The binder covers a mostly helical surface of a phage tail protein from Morganellaceae, where hydrophobic side chains lie among polar and charged ones beside a short loop. The binder is an 83-residue minibinder that meets this surface with its first and fourth helices.

Target sequence: MSLKSSLLKAAPHVEEHSILGATVFIRRLTIAELDEYEHDLQEAQKTGFSSDASKAGAKLILKAICDKTGKALPTKDLPTADELIQAHDTPTLLAAMSFVQRFSYGSVEEAQKN

Starting binder: SEKEVREYMDFFESRIQGAPEDLRRKGEDFLRRLRAAETPEESDALLDEILRIFKAEPIALRWLYFLLLVLRAFVRRGWRERQ

All structures and outcomes here come from a model that predicts structure, so real binding may differ. Each design makes one or more swaps in the working design, the best binder so far.

## Design 1: R77S

What does R77S do in helix 4, where arginine touches and hydrogen-bonds to target S50? Binding is expected to stay about the same. Serine rests against target F49 and S50 and forms a backbone hydrogen bond with G48, perhaps offsetting the lost bond. The starting binder remains the working design.

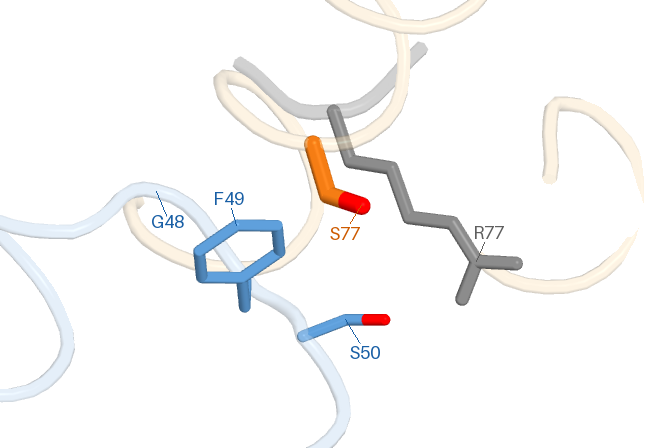
R77S beside target G48, F49 and S50, with the old side chain gray, the new one orange and target residues blue. Dashes in these pictures mark polar contacts in a single prediction; the text goes by what most predictions agree on, which may be fewer bonds.

## Design 2: E7Q

Binder E7, in helix 1, lies against target P91, so does removing its charge with E7Q matter? The expected strength is much as before. Glutamine keeps the contact, which seems not to need a charge. The swap is set aside.

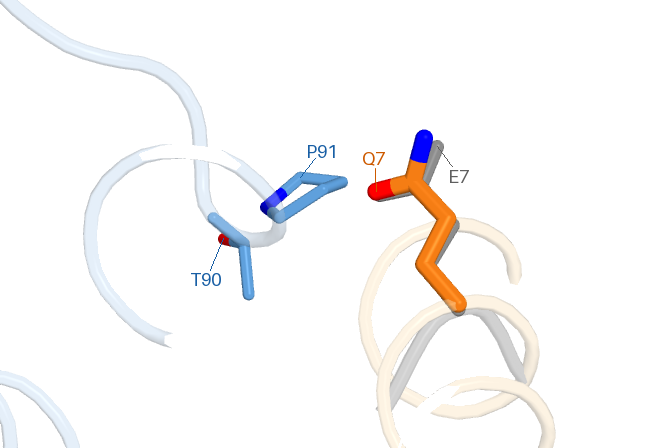
E7Q near target T90 and P91.

## Design 3: W63P

How does W63P fare in helix 4, where tryptophan covers target S98, Q101 and R102? This is expected to be a stronger binder, and it becomes the working design. Proline touches target Q101, R102 and Y105, while binder E7 gains target T90. Proline often strains a helix, so the benefit may come from removing a ring too bulky for this spot.

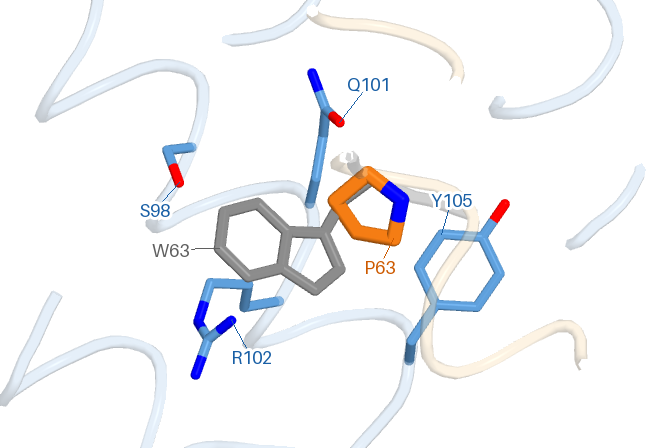
W63P with target S98, Q101, R102 and Y105.

## Design 4: R15Y+Y65K+R72N

Binder R15 contacts target S98, R102 and N114, while binder Y65 and R72 hydrogen-bond to target Q42 and Q45, respectively. What follows from R15Y+Y65K+R72N? A weaker binder is expected, and the swaps are dropped. Y15 touches target R102, N72 keeps the Q45 bond, and K65 trades the Q42 bond for a salt bridge with target E38. Lost hydrogen bonds may contribute, but no single swap can be blamed.

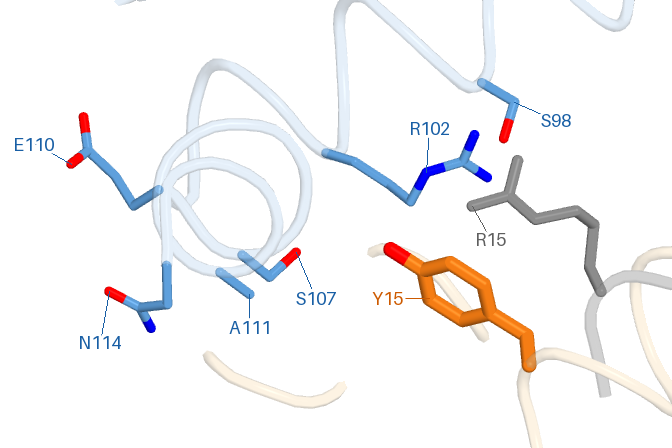
R15Y near target S98, R102 and N114.

## Design 5: F66I+R77V+R80K

What about F66I+R77V+R80K, given that F66 sits against target Y37, E38 and L41, and the arginines hydrogen-bond to target S50 and the G48 backbone? The result is expected to be a much weaker binder and is discarded. The model cannot place it reliably on the target, so contacts offer no explanation.

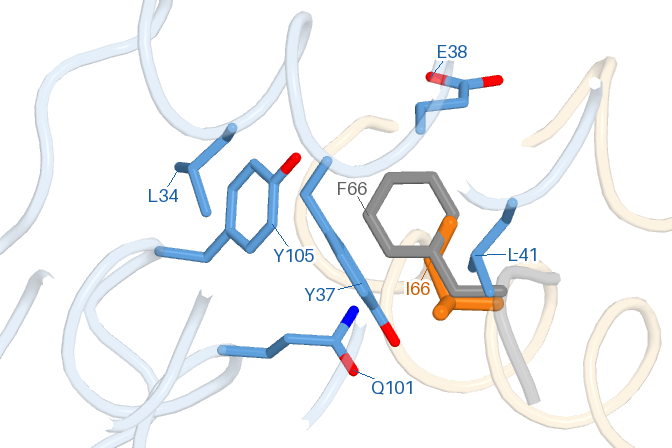
F66I with target Y37, E38, L41 and Q101.

## Design 6: E7Q

With binder E7 now touching target T90 as well as P91, how does E7Q fare? Predicted binding hardly moves, and glutamate stays. The similarly shaped glutamine keeps both contacts, again suggesting that charge matters little here.

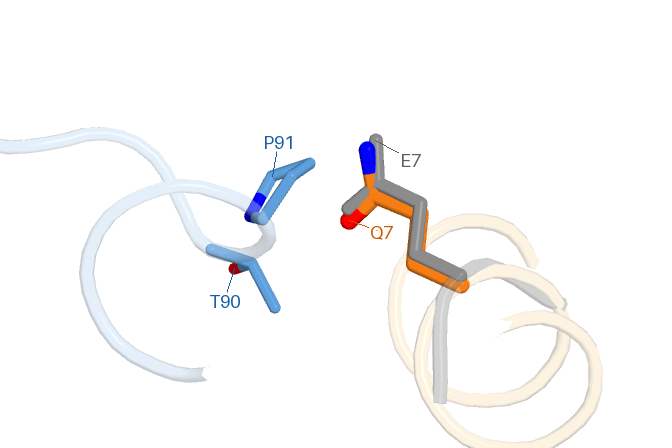
E7Q beside target T90 and P91.

## Design 7: R15Q

In helix 1, R15 hydrogen-bonds to target S98 and touches N114 and the similarly charged R102, so what does R15Q change? It is expected to bind about equally well and is not kept. Glutamine hydrogen-bonds to target S98 and R102. Relief from repulsion may balance the lost packing.

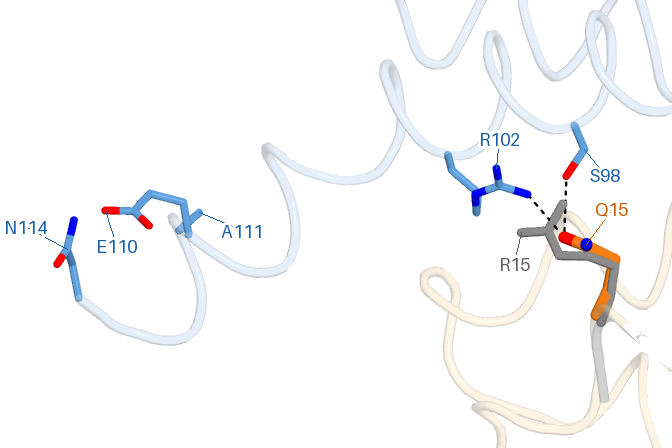
R15Q with target S98, R102 and N114.

## Design 8: E7L+R72P+F74A

Binder E7 touches target T90 and P91, R72 bonds to target Q45, and F74 leans on target S50. Where does E7L+R72P+F74A lead? It is expected to be a weaker binder, so the working design stands. L7 keeps its contacts, P72 touches target Q45 without bonding, and A74 only grazes S50. Binder Y65 and L69 also lose hydrogen bonds. Proline may distort helix 4 here, though its effect is not isolated.

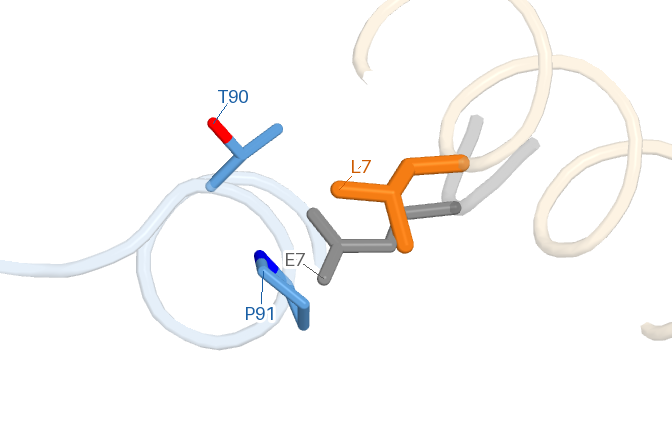
E7L next to target T90 and P91.

## Design 9: L69F

What happens when L69F enlarges a helix 4 residue that touches target L41 and bonds through its backbone to Q45? The prediction is a weaker binder, and leucine stays. The ring reaches target L41, Q42 and Q45, but binder Y65 loses its Q42 bond and binder V70 loses L41. The extra bulk probably displaces its neighbours.

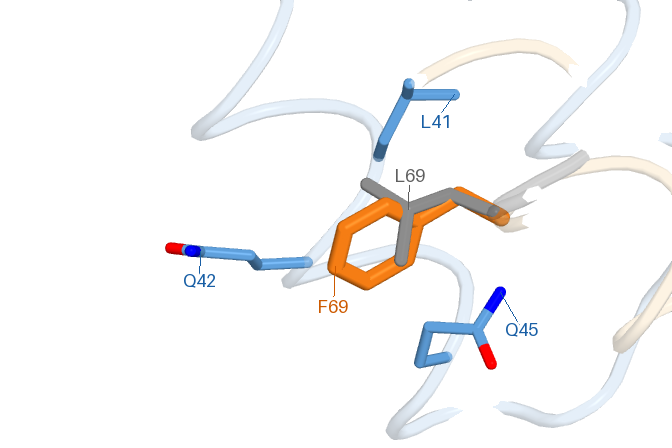
L69F with target L41, Q42 and Q45.

## Design 10: P63Q

Binder P63 meets target Q101, R102 and Y105, so what comes of P63Q? Neither a stronger nor a weaker binder is expected, and proline remains. Glutamine touches the same residues, suggesting that this position benefits from something smaller than tryptophan rather than from proline itself.

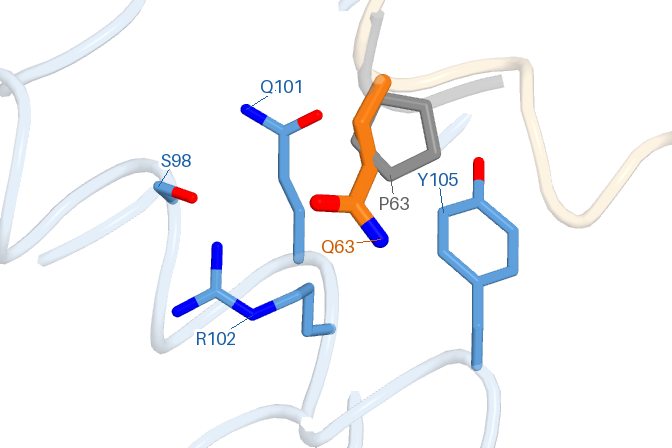
P63Q with target S98, Q101, R102 and Y105.

## Design 11: Y65F+L69I+R77K

How does Y65F+L69I+R77K fare, when Y65 bonds to target Q42, L69 contacts target L41 and Q45, and R77 bonds to target S50? Although conservative, these swaps are expected to give a weaker binder and are dropped. K77 keeps its bond, but F65 only brushes target E38, and I69 touches L41 and Q45 without the backbone bond. Losing the Q42 and Q45 bonds may be the cost, though the swaps cannot be separated.

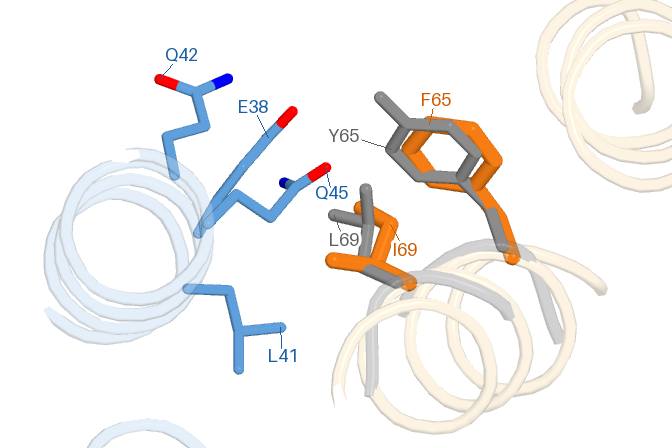
L69I and Y65F near target E38, L41, Q42 and Q45.

## Design 12: F66N

What does F66N do in the middle of helix 4, where phenylalanine presses on target Y37, E38 and L41? A much stronger binder is expected, and this becomes the working design. Asparagine still touches target Y37 and L41 and adds a hydrogen bond to Q101. Binder L69 loses its backbone bond to target Q45 but, along with R72, now packs against that residue, and binder A73 reaches target A44. A small amide likely satisfies a polar partner while letting the helix settle closer.

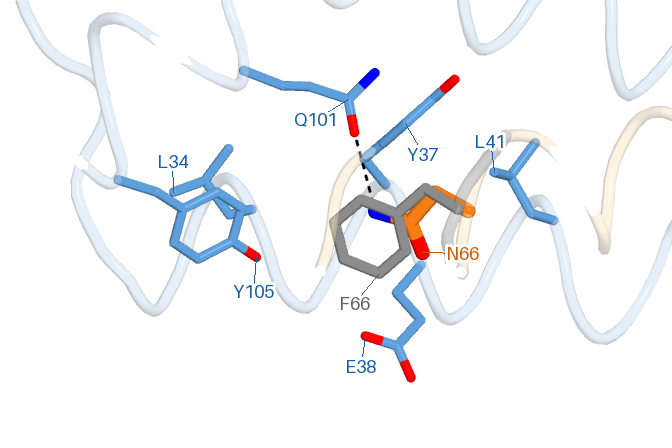
F66N with target Y37, E38, L41 and Q101.

## Design 13: R77S

Binder R77 still touches and bonds to target S50, so how does R77S fare alongside N66? Expected binding is essentially unchanged, and the swap is not retained. Serine keeps both interactions and adds a backbone bond with target G48, so arginine's length seems dispensable.

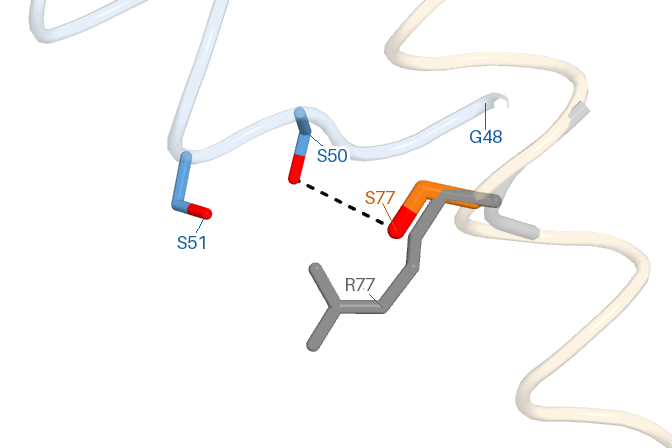
R77S beside target G48, S50 and S51.

## Design 14: Y8V+R15Q+R77S

Binder Y8 rests on target T90 and L94, R15 contacts target R102 and N114, and R77 bonds to target S50. What does Y8V+R15Q+R77S bring? The combination is expected to be a stronger binder, and all three swaps carry forward. V8 keeps target L94, Q15 bonds to target S98, and S77 bonds to target G48 and S50. Binder E4 gains a bond to target T90, and binder R76 reaches G48. R15Q and R77S were each neutral alone, so the gain may reflect the smaller V8 or the swaps acting together.

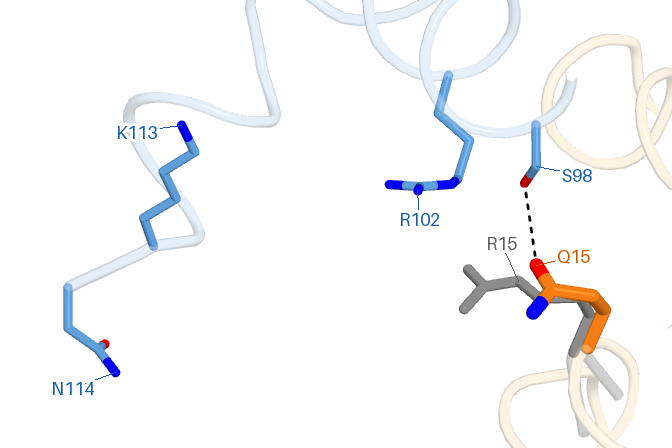
R15Q near target S98, R102, K113 and N114.

## Design 15: R62L

In helix 4, R62 forms a salt bridge with target E38 and lies against Y105, so what is the effect of R62L? Predicted strength stays level, and arginine remains. Leucine keeps the Y105 contact without the salt bridge, which suggests that the bridge adds little overall.

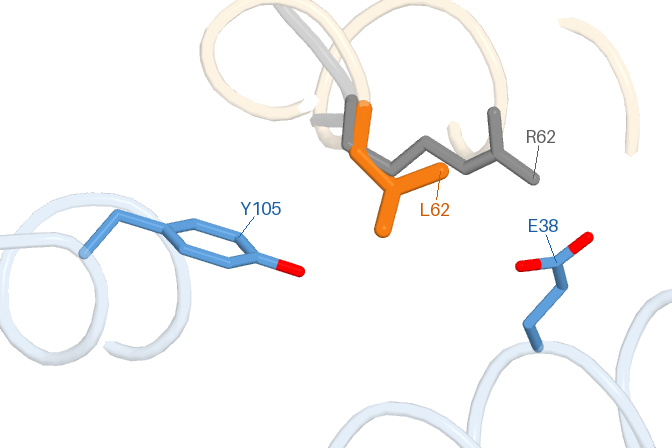
R62L with target E38 and Y105.

## Design 16: Q15E

What if Q15E puts a negative charge where glutamine hydrogen-bonds to target S98? A comparable binder is expected, so glutamine stays. Glutamate keeps the bond but forms no salt bridge with nearby target R102, which may be why the charge brings nothing.

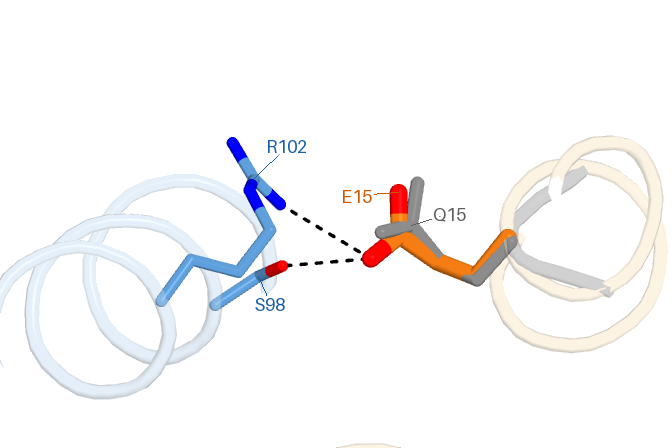
Q15E beside target S98 and R102.

## Design 17: E38R+T39S+L47F

Binder E38 and T39, in a loop, and L47, in helix 3, make no lasting contact with the target. Does E38R+T39S+L47F matter? Little change in binding is expected, and the swaps are left out. The new residues also stay off the interface, which probably explains this. Elsewhere, binder R76 replaces R72 in bonding to target Q45, and S77 loses its bond to target S50.

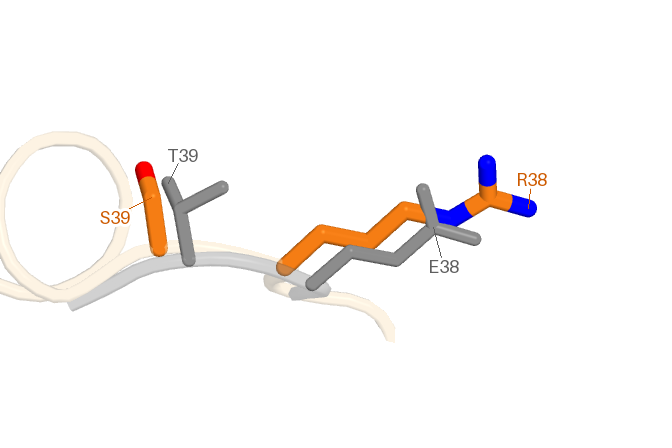
Binder swaps E38R and T39S, with no target residue close enough to draw.

## Design 18: V8K+L69F+A73M

Binder V8 touches target L94, L69 lies across target L41, Q42 and Q45, and A73 meets target A44. How does V8K+L69F+A73M fare? It is expected to be a weaker binder and is not kept. K8 and F69 retain those partners, and M73 spreads over target L41, A44, Q45 and A53. However, binder Y65 loses target E38 and Q42, and binder E4 loses its T90 bond. Crowding is plausible, as with L69F alone, though the other swaps may contribute.

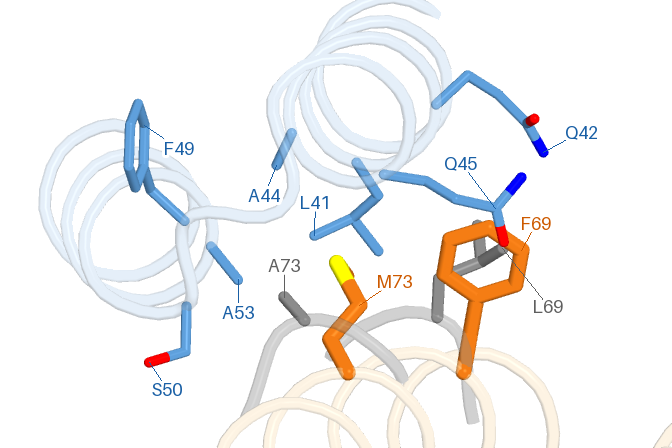
A73M and L69F with target L41, Q42, A44, Q45 and A53.

## What this target wants

The best overall is design 14, which carries Y8V+R15Q+W63P+F66N+R77S and is expected to be a much stronger binder than the start.

Its sequence: SEKEVREVMDFFESQIQGAPEDLRRKGEDFLRRLRAAETPEESDALLDEILRIFKAEPIALRPLYNLLLVLRAFVRSGWRERQ

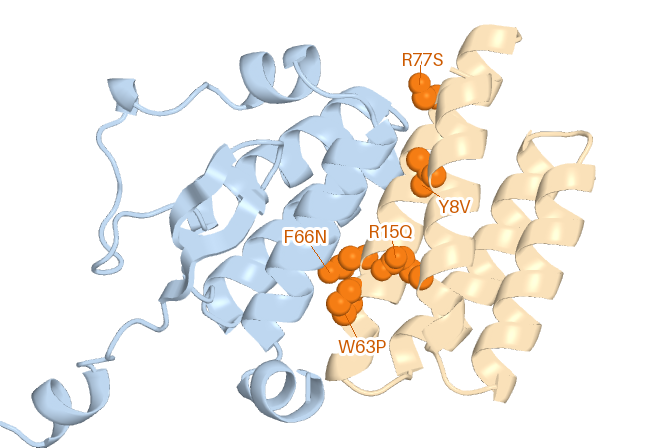
The whole final complex, with the target pale blue, the binder pale orange and side chains that differ from the start as orange spheres.

Helix 4 carries most of the interface, and the predictions favor modest side chains at its centre. The clearest preferences are asparagine at binder position 66, bonding to target Q101, and proline or glutamine over tryptophan at 63. Leucine suits 69, against target L41. Tyrosine appears useful at 65, since designs that lose its bond to target Q42 are predicted to be weaker, although it is never swapped alone.

In helix 1, V8 and the untested F11 cover the hydrophobic patch around target L94, while glutamine or glutamate at 15 bonds to target S98. Charge seems optional at binder positions 7, 15, 62 and 77, and serine at 77 is enough to engage the target's loop.

The predictions disfavor large aromatic rings at binder positions 63, 66 and 69, as well as combinations that give up hydrogen bonds to both target Q42 and Q45. A larger side chain may touch more of the target yet cost its neighbours their own contacts.